The target is the probable transcription termination protein NusA from Candidatus Altarchaeales; the sequence used here may cover just one domain.

Target sequence: MSTIKWGADEIKNMTLFEILTGVSAMDCVSIDDAVGFLVDEKDMGMAIGKNGESINKVRDKLGKQVFLMQHSQDMQKFIMYALHPAYVRSVRISDTTKGKIASADISKEDYRKAVGESNKKIAIAKLFARRMFDIADIIIKADMSGMPHQRRDVSFRPDNVKRDDSFRKERSFDRRDRKDRDDRKFNR

The site consists of a helix near the target's N-terminus, the neighbouring loops and strands, and the end of a later helix. The binder is a 65-residue minibinder with two helices.

Starting binder sequence: NKTLQEILWFKRREFIKRMKRKLKKVLEETEGKSEEEQERRVNEELAEIKKMFNEFQAEMDKLAQ

Here is the predicted structure of the unmutated complex.
């Protein structure tokens, strides 16, 4: 059921992409309000256009976030390129009972560059990696010394959270971008 | 390890090329017509593409077993 609708939308998006940029994308995936296009290395420059003109036409026409992903037959290289401009120190592929897992080691400072706004970039990268390489997940290992493992923004410190219903999404609609005020430090 | 994965990837790319060509043809045929007529025709073609994609997906699933 879902694949049916998804396939037709991808064809429509790829056709529009080609009309606006002159580049024939190799594949397309979409989630919520973001679309990713897989593009051959030799065509990346044309797809972006001078000063980003071409890709901005696509963004304007689709009204969505648009990510270009450079194709590579090498899994590790694909993941490194997909996380640009974050500097990836290494990518390791591990076989697990749930399938292959890719772990990308990056610096703490580069975490946001790697995942992109609202985590959409990494989500798009995961979809392509699954489709091309049967990779079940991409995990970003960032050096987060001094930060809570993952859960709690302790480094920003709060103790409690807000309520967002605990899910923080209601606010800003979201305010993620606005740096969730943590509890701890904050102001408290 | 697998040639099968490479085959599936290439077959998908070729299928996509064919479907894009079909949609481009509709866009060319409706150039100059009203936006409503073009949208109607595009939606008709997308419905056909959706049907063909289901058949393609079923074929790929058989190859993958």
């Amino acid at each position: 059921m879902s694949t049916i609708k998804w396939g037709a939308d991808e064809i429509k998006n790829m056709t529009l992409f080609e009309i606006l940029t002159g580049v024939s994308a190799m594949d397309c995936v979409s989630i919520d309000d973001a679309v990713g296009f897989l593009v051959d290395e030799k065509d990346m420059g044309m797809a972006i256009g001078k000063n980003g003109e071409s890709i901005n036409k696509v963004r304007d026409k689709l009204g969505k976030q648009v990510f270009l992903m450079q194709h590579s037959q090498d899994m590790q290289k694909f993941i490194m390129y997909a996380l640009h401009p974050a500097y990836v120190r290494s990518v390791r592929i591990s076989d697990t009972t749930k399938g292959k897992i890719a772990s990308a080691d990056i610096s703490k400072e580069d975490y946001r560059k790697a995942v992109g706004e609202s985590n959409k970039k990494i989500a798009i990268a995961k979809l392509f990696a699954r489709r091309m390489f049967d990779i079940a997940d991409i995990i970003i290992k960032a050096d987060m010394s001094g930060m809570p493992h993952q859960r709690r923004d302790v480094s920003f410190r709060p103790d409690n959270v807000k309520r967002d219903d605990s899910f923080r999404k209601e606010r800003s609609f979201d305010r993620r971008d606005r740096k969730d005020r943590d509890d701890r430090k904050f102001n408290r | 390890n697998k040639t099968l994965q490479e085959i599936l990837w290439f077959k998908r790319r070729e299928f996509i090329k064919r479907m894009k060509r079909k949609l481009k043809k509709v866009l060319e045929e409706t150039e100059g017509k009203s936006e409503e007529e073009q949208e109607r025709r595009v939606n008709e073609e997308l419905a056909e593409i959706k049907k063909m994609f289901n058949e393609f997906q079923a074929e790929m699933d058989k190859l993958a077993q």

In the starting model, the binder's first helix lays I16, M19 and L23 along a patch formed by target I11, K12, M14 and T15, while binder W9 rests against target R131 and M132. Binder K20 and K24 form salt bridges with target E18, as does binder R12 with target D27. From the second helix, L46, I49 and F53 meet target K12, I11 and G7, respectively.

All structures and binding effects here are predicted by computation, and none comes from an experiment. Each candidate is made from the best design so far, called the template, and compared with it.

## Candidate 1: N54D

N54D leaves predicted binding unchanged. This position on the binder's second helix makes no lasting contact with the target as either asparagine or aspartate, so the added negative charge probably has little to act on. The starting design remains the template.

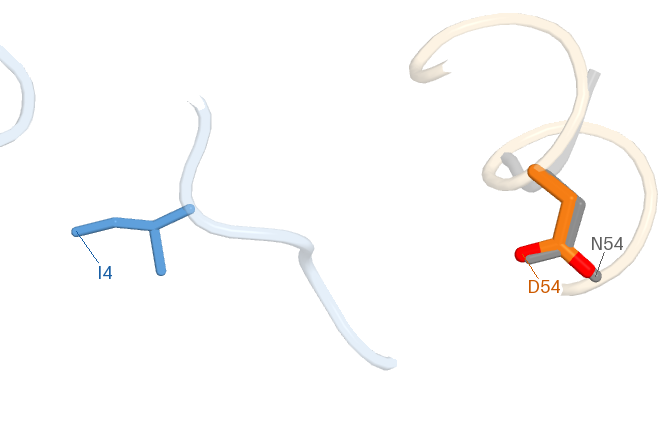
Binder mutation N54D, with the old side chain in gray, the new one in orange and target I4 in blue. Throughout, dashed lines are the polar contacts of just the one model drawn; the description keeps to bonds found in a majority of the models.

## Candidate 2: F10D and F53I

Together, F10D and F53I are expected to enhance affinity. Binder position 10, on the first helix, has no stable target contact before or after. On the second helix, I53 sits against target G7, as the phenylalanine did. The binder shifts, and its I16 and I49 lose touch with target M14 and I11, respectively.

A smaller hydrophobic side chain may settle more easily against the glycine-containing loop, but the contacts do not explain the gain, and neither mutation is tested alone. Both enter the template.

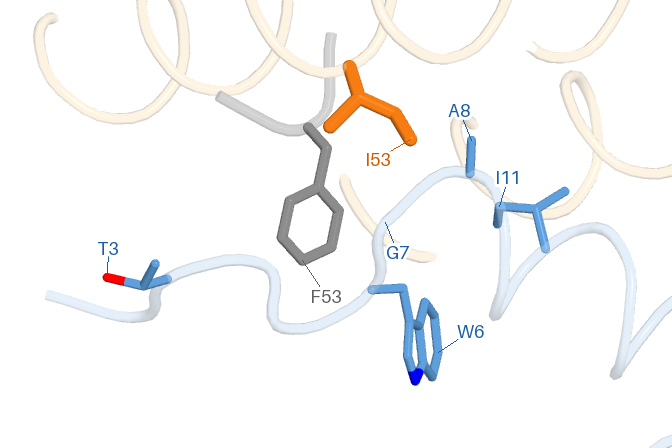
Binder mutation F53I beside target T3, W6, G7, A8 and I11.

## Candidate 3: R13Q and L27Y

With R13Q and L27Y, both on the first helix, predicted binding is greatly improved. Binder R13 has no steady partner in the template, whereas Q13 hydrogen-bonds to the backbone of target M26. Binder L27 only grazes target T15, L16 and I19, while the larger tyrosine lies firmly against this mostly nonpolar helical surface.

Elsewhere, binder I16 and I49 regain target M14 and I11. Binder K20 gains a hydrogen bond to the backbone of target A25 and gives up its salt bridge with target E18. Fuller hydrophobic coverage and the backbone hydrogen bonds could both contribute, so the credit belongs to the pair of mutations. This candidate becomes the template.

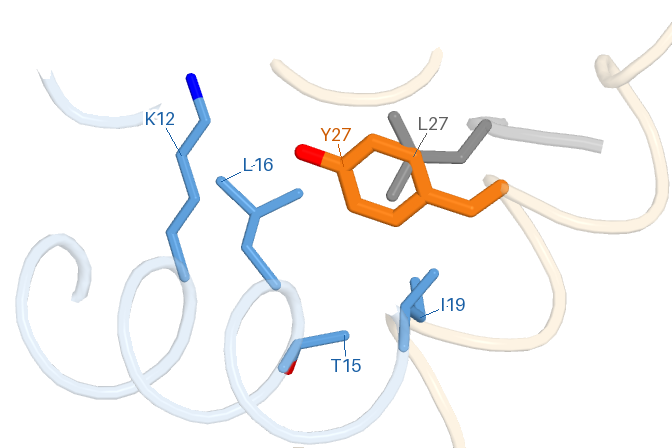
Binder mutation L27Y with target K12, T15, L16 and I19.

## Candidate 4: F56S

F56S is predicted to be neutral. The phenylalanine, on the binder's second helix, only brushes target W6, and serine makes no persistent contact. Such a marginal interaction apparently contributes little in this template, despite the size of the ring. F56 is kept.

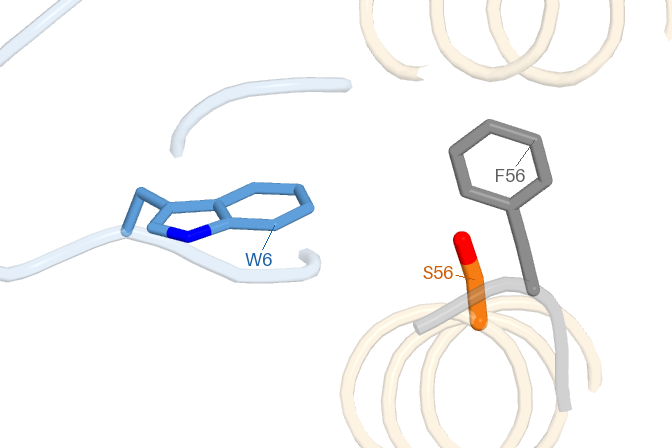
Binder mutation F56S shown with target W6.

## Candidate 5: Q57A

Q57A is expected to reduce affinity sharply. In the template, Q57 on the second helix makes only glancing contact with target W6. The alanine lies against target A8, I11 and K12, but with the binder in a different pose. Its new contacts therefore reflect a rearranged interface, apparently a poorer one, and why the glutamine matters is unclear. The template retains Q57.

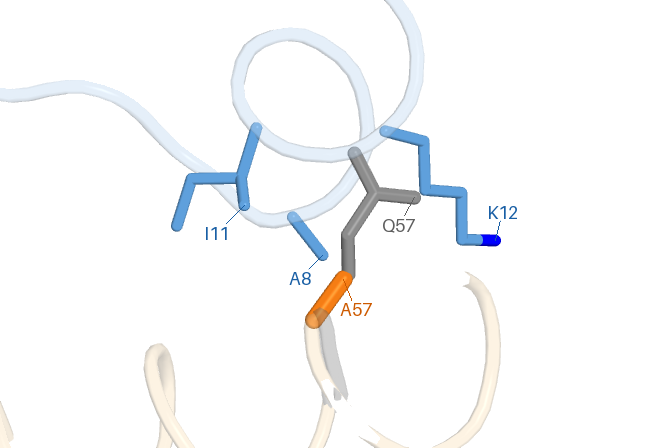
Binder mutation Q57A with target A8, I11 and K12, the old binder superimposed on the new pose.

## Candidate 6: K20Q and I53V

The combination of K20Q and I53V is predicted to be strongly deleterious. Binder K20 lies along target M14 and hydrogen-bonds to target S24 and the backbone of A25. The shorter, uncharged glutamine stays against M14 and bonds to its backbone, but loses the links to that loop.

Binder I53, which by now covers target W6, G7 and A8, becomes a valine that scarcely reaches W6. Either the lost loop bonds or the looser packing could be responsible, or both. Neither mutation is carried forward.

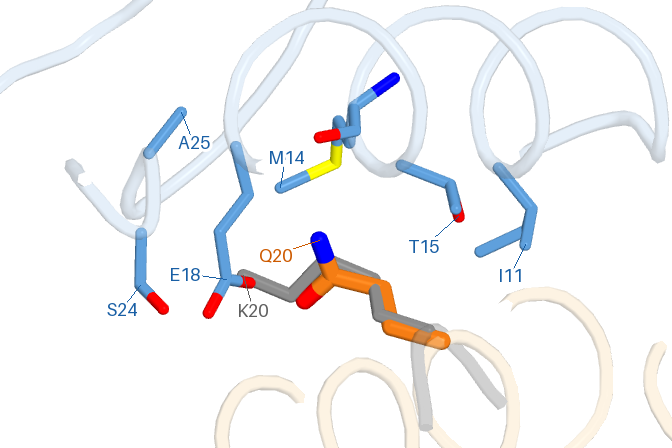
Binder mutation K20Q among target residues including M14, E18, S24 and A25.

## Candidate 7: A64T

A64T is predicted to be harmless, with no benefit either. The position lies at the far end of the binder's second helix, where neither alanine nor threonine engages the target in a sustained way. The template stays as it is.

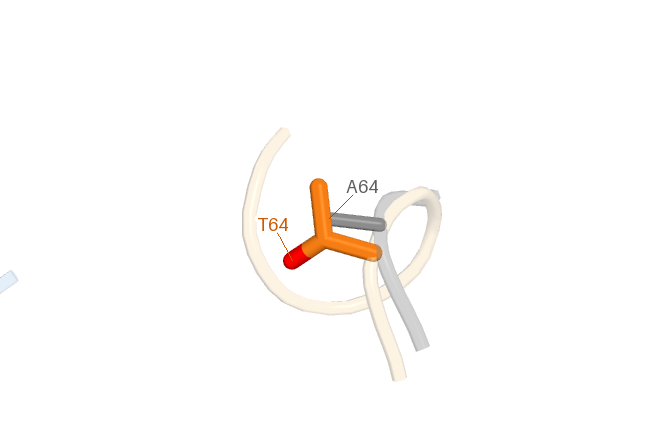
Binder mutation A64T, with the old binder overlaid on the new pose and no target residue near enough to draw.

## Candidate 8: K50Q

Predicted binding is improved by K50Q. The lysine, on the second helix, hardly meets target A8, whereas glutamine rests against it and hydrogen-bonds to its backbone. Binder Q5 also gains contact with target F133.

Target A8 lies at the start of a helix, where backbone groups often lack partners, so a neutral amide of this length plausibly suits it. K50Q joins the template.

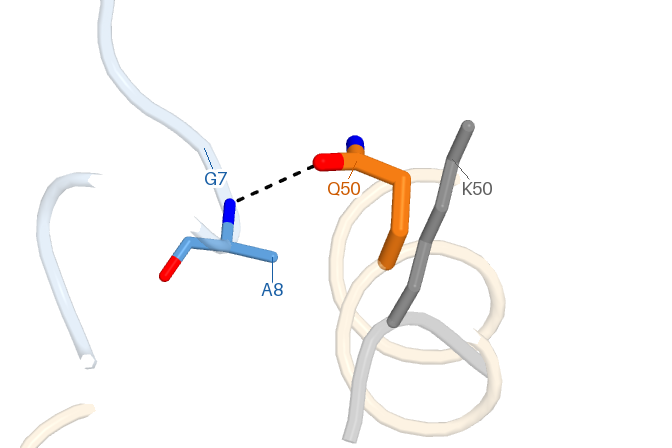
Binder mutation K50Q next to target G7 and A8.

## Candidate 9: L23R

L23R is predicted to be very harmful. Binder L23, on the first helix, nestles against target I11, K12 and T15. With arginine there is no reliable model of the complex, so no new contacts can be assigned. A long, positive side chain probably fits poorly into this packed patch, especially beside a target lysine. L23 stays.

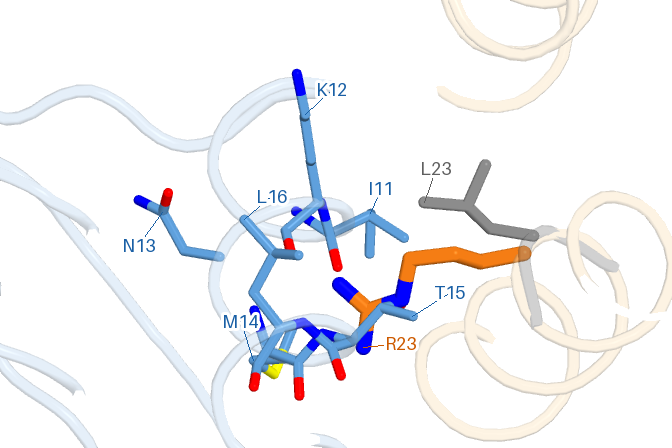
Binder mutation L23R, with the variant placed on the earlier design's pose beside target I11 through L16.

## Candidate 10: I53R

I53R greatly reduces predicted binding. The isoleucine spans target W6, G7 and A8, while arginine keeps only W6, adding a hydrogen bond to its backbone. Binder I16 picks up target I11, but binder Q5 loses its packing against target F133 and D134, as does binder Q13 against target M26.

The new hydrogen bond evidently does not compensate. A medium-sized hydrophobic residue may fit position 53 best, although the comparisons with phenylalanine and valine each involve a second mutation. The template keeps I53.

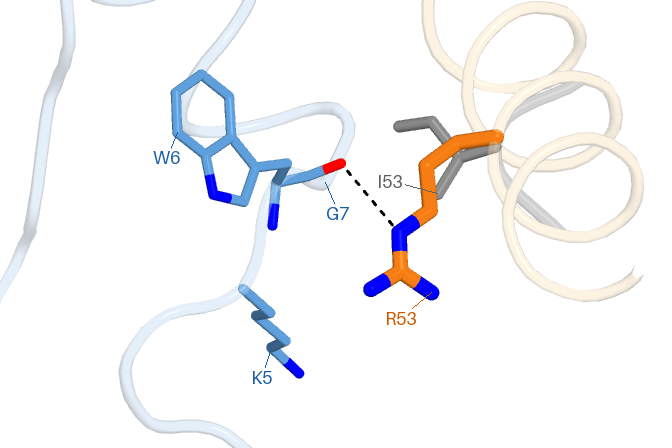
Binder mutation I53R with target K5, W6 and G7, the old binder aligned to the new pose.

## Candidate 11: R12Q

R12Q is expected to reduce affinity. Binder R12, on the first helix, lies against target R131 even though both are positive. Glutamine removes that pairing and contacts target I4, as binder F56 and Q57 now also do. Meanwhile, binder Q5 loses its hydrogen bond to the backbone of target R131 and its contacts with F133 and D134.

The arginine may help hold this end of the binder in place, which would outweigh any repulsion. R12 is retained.

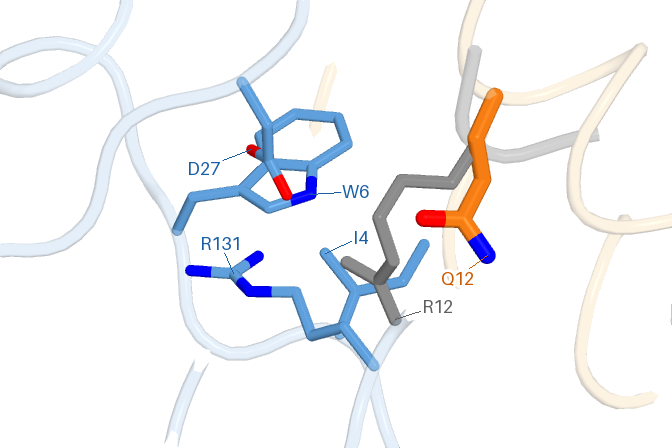
Binder mutation R12Q with target I4, W6, D27 and R131.

## Candidate 12: Q50I

Q50I is predicted to be highly deleterious. Isoleucine still touches target A8, but its side chain cannot hydrogen-bond to the backbone. Binder R12 gains target W6, while binder Q5 parts from target F133 and D134, and binder W9 from target R131.

Both lysine and isoleucine lack the bond to A8 and fare worse than glutamine, which suggests that packing alone is not enough here. Q50 remains in the template.

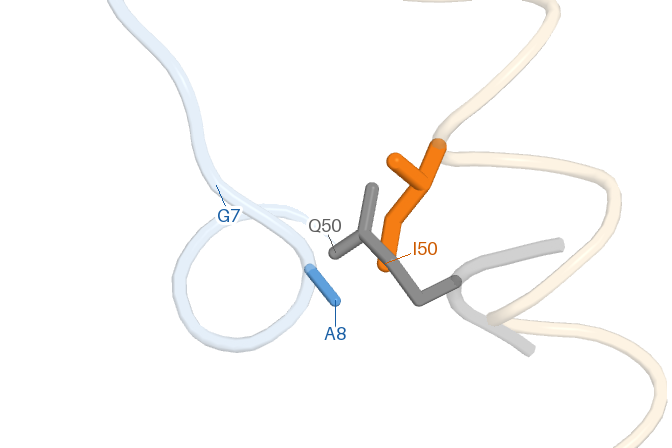
Binder mutation Q50I alongside target G7 and A8.

## Candidate 13: K20R and L46P

Predicted binding is much reduced by K20R with L46P. Binder R20 leaves the lysine's partners, target M14, S24 and A25, to lie against T15 and form a salt bridge with E18. On the second helix, L46 rests on target A8 and K12, while proline holds no steady contact. Binder Q5 and W9 also lose interactions around target R131 and F133.

This candidate alone cannot separate the effects of the two mutations, and neither is adopted.

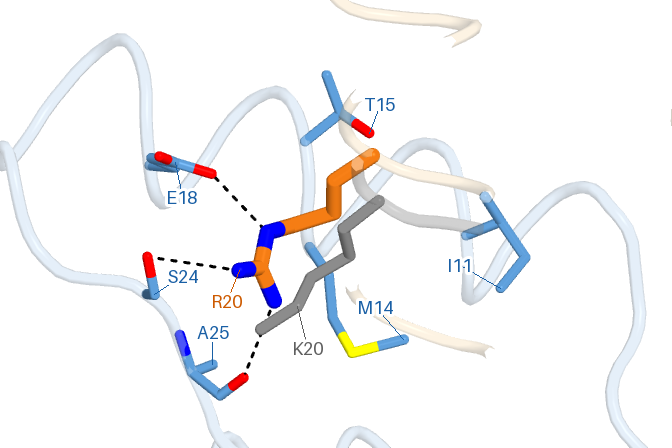
Binder mutation K20R with target residues including M14, T15, E18 and S24.

## Candidate 14: L46P

L46P alone is predicted to be severely harmful. The leucine's contacts with target A8 and K12 vanish again, and nearby binder I49 and Q50 lose their packing against target I11 and A8, respectively. Binder Q5 also loses target F133. New interactions of binder R12 with target W6 and binder K20 with target E18 do not offset this.

Proline lacks the backbone hydrogen that a helix relies on, so it probably distorts the second helix as well as removing a hydrophobic contact. It is sufficient to account for a loss like that of candidate 13. L46 is kept.

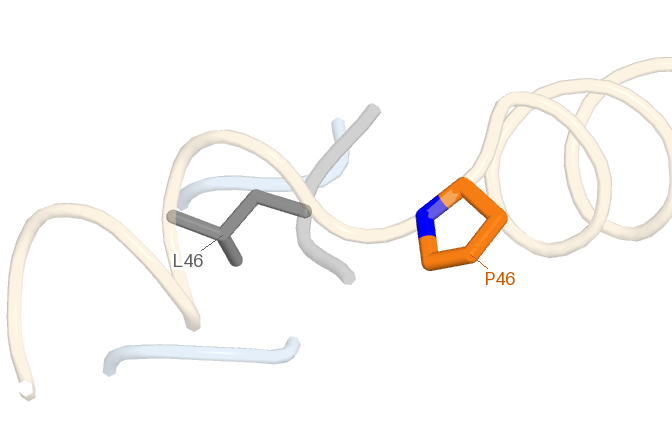
Binder mutation L46P, with the old binder superimposed on the new pose and no target residue close enough to show.

## Candidate 15: I16E

With I16E, predicted binding is reduced. Binder I16, midway along the first helix, sits against target W6, M14 and D27. Glutamate contacts target K5 and W6 and hydrogen-bonds to their backbone, and the pose shifts. Binder R12, K20 and K24 gain interactions with target I4, E18 and I19, respectively, but binder Q5 loses its hold on target R131, F133 and D134.

A charge is probably unwelcome between the target's tryptophan and methionine. The template keeps I16.

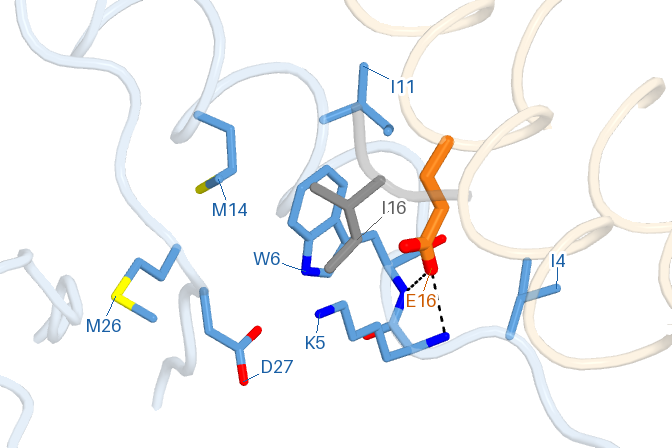
Binder mutation I16E among target residues including K5, W6, M14 and D27.

## Candidate 16: K20R

On its own, K20R is predicted to be neutral. Arginine stays against target M14 and S24, exchanging the lysine's hydrogen bonds to S24 and A25 for a salt bridge with target E18. Binder L23 loses contact with target I11.

The changes appear to balance, which further points to L46P as the cause of the loss in candidate 13. K20 stays in the template.

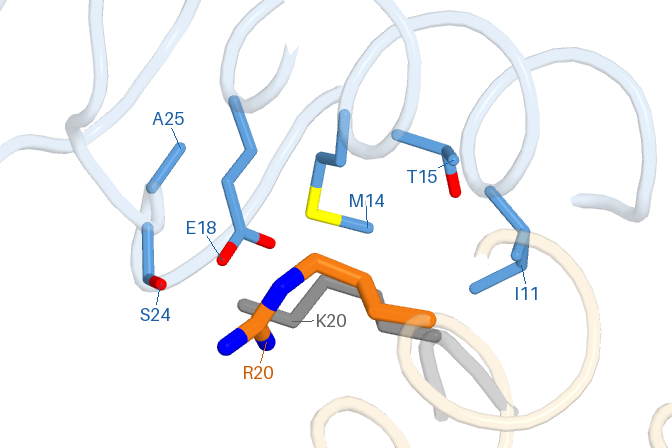
Binder mutation K20R with target I11, M14, T15, E18, S24 and A25.

## The final design

The best design overall is candidate 8, which carries F10D, R13Q, L27Y, K50Q and F53I. Its predicted binding is greatly improved over the start, and its interface is modelled with confidence.

Final binder sequence: NKTLQEILWDKRQEFIKRMKRKLKKVYEETEGKSEEEQERRVNEELAEIQKMINEFQAEMDKLAQ

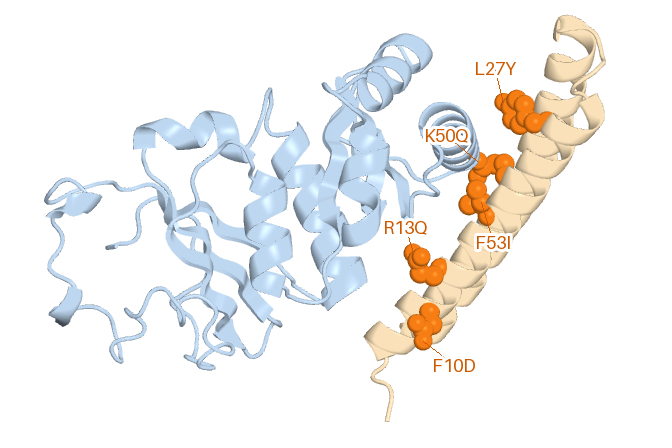
The whole final complex, with the target in pale blue, the binder in pale orange and the side chains that differ from the start as orange spheres.

## What this target wants from a binder

The predictions favor a hydrophobic face covering the target's N-terminal helix and the loop before it. On the binder's first helix, I16 meets target W6 and M14, L23 meets I11, K12 and T15, and the aromatic Y27 extends the coverage to L16 and I19. On the second, L46 lies against target A8 and K12, and the medium-sized I53 fits the stretch from W6 to A8.

Around this face, they favor polar side chains that reach the target's backbone: binder Q50 at target A8 and binder Q13 at target M26, though the benefit of Q13 cannot be separated from that of Y27. Binder position 20 accepts either lysine or arginine. Arginine is preferred over glutamine at position 12 despite the nearby target R131, and several poorer candidates loosen the hold of binder Q5 on target R131 to D134. Binder positions 54, 56 and 64 tolerate the substitutions tried.

The predictions argue against charged residues at binder positions 16, 23 and 53, proline at 46, alanine at 57, and a side chain at 50 that cannot hydrogen-bond to the target's backbone.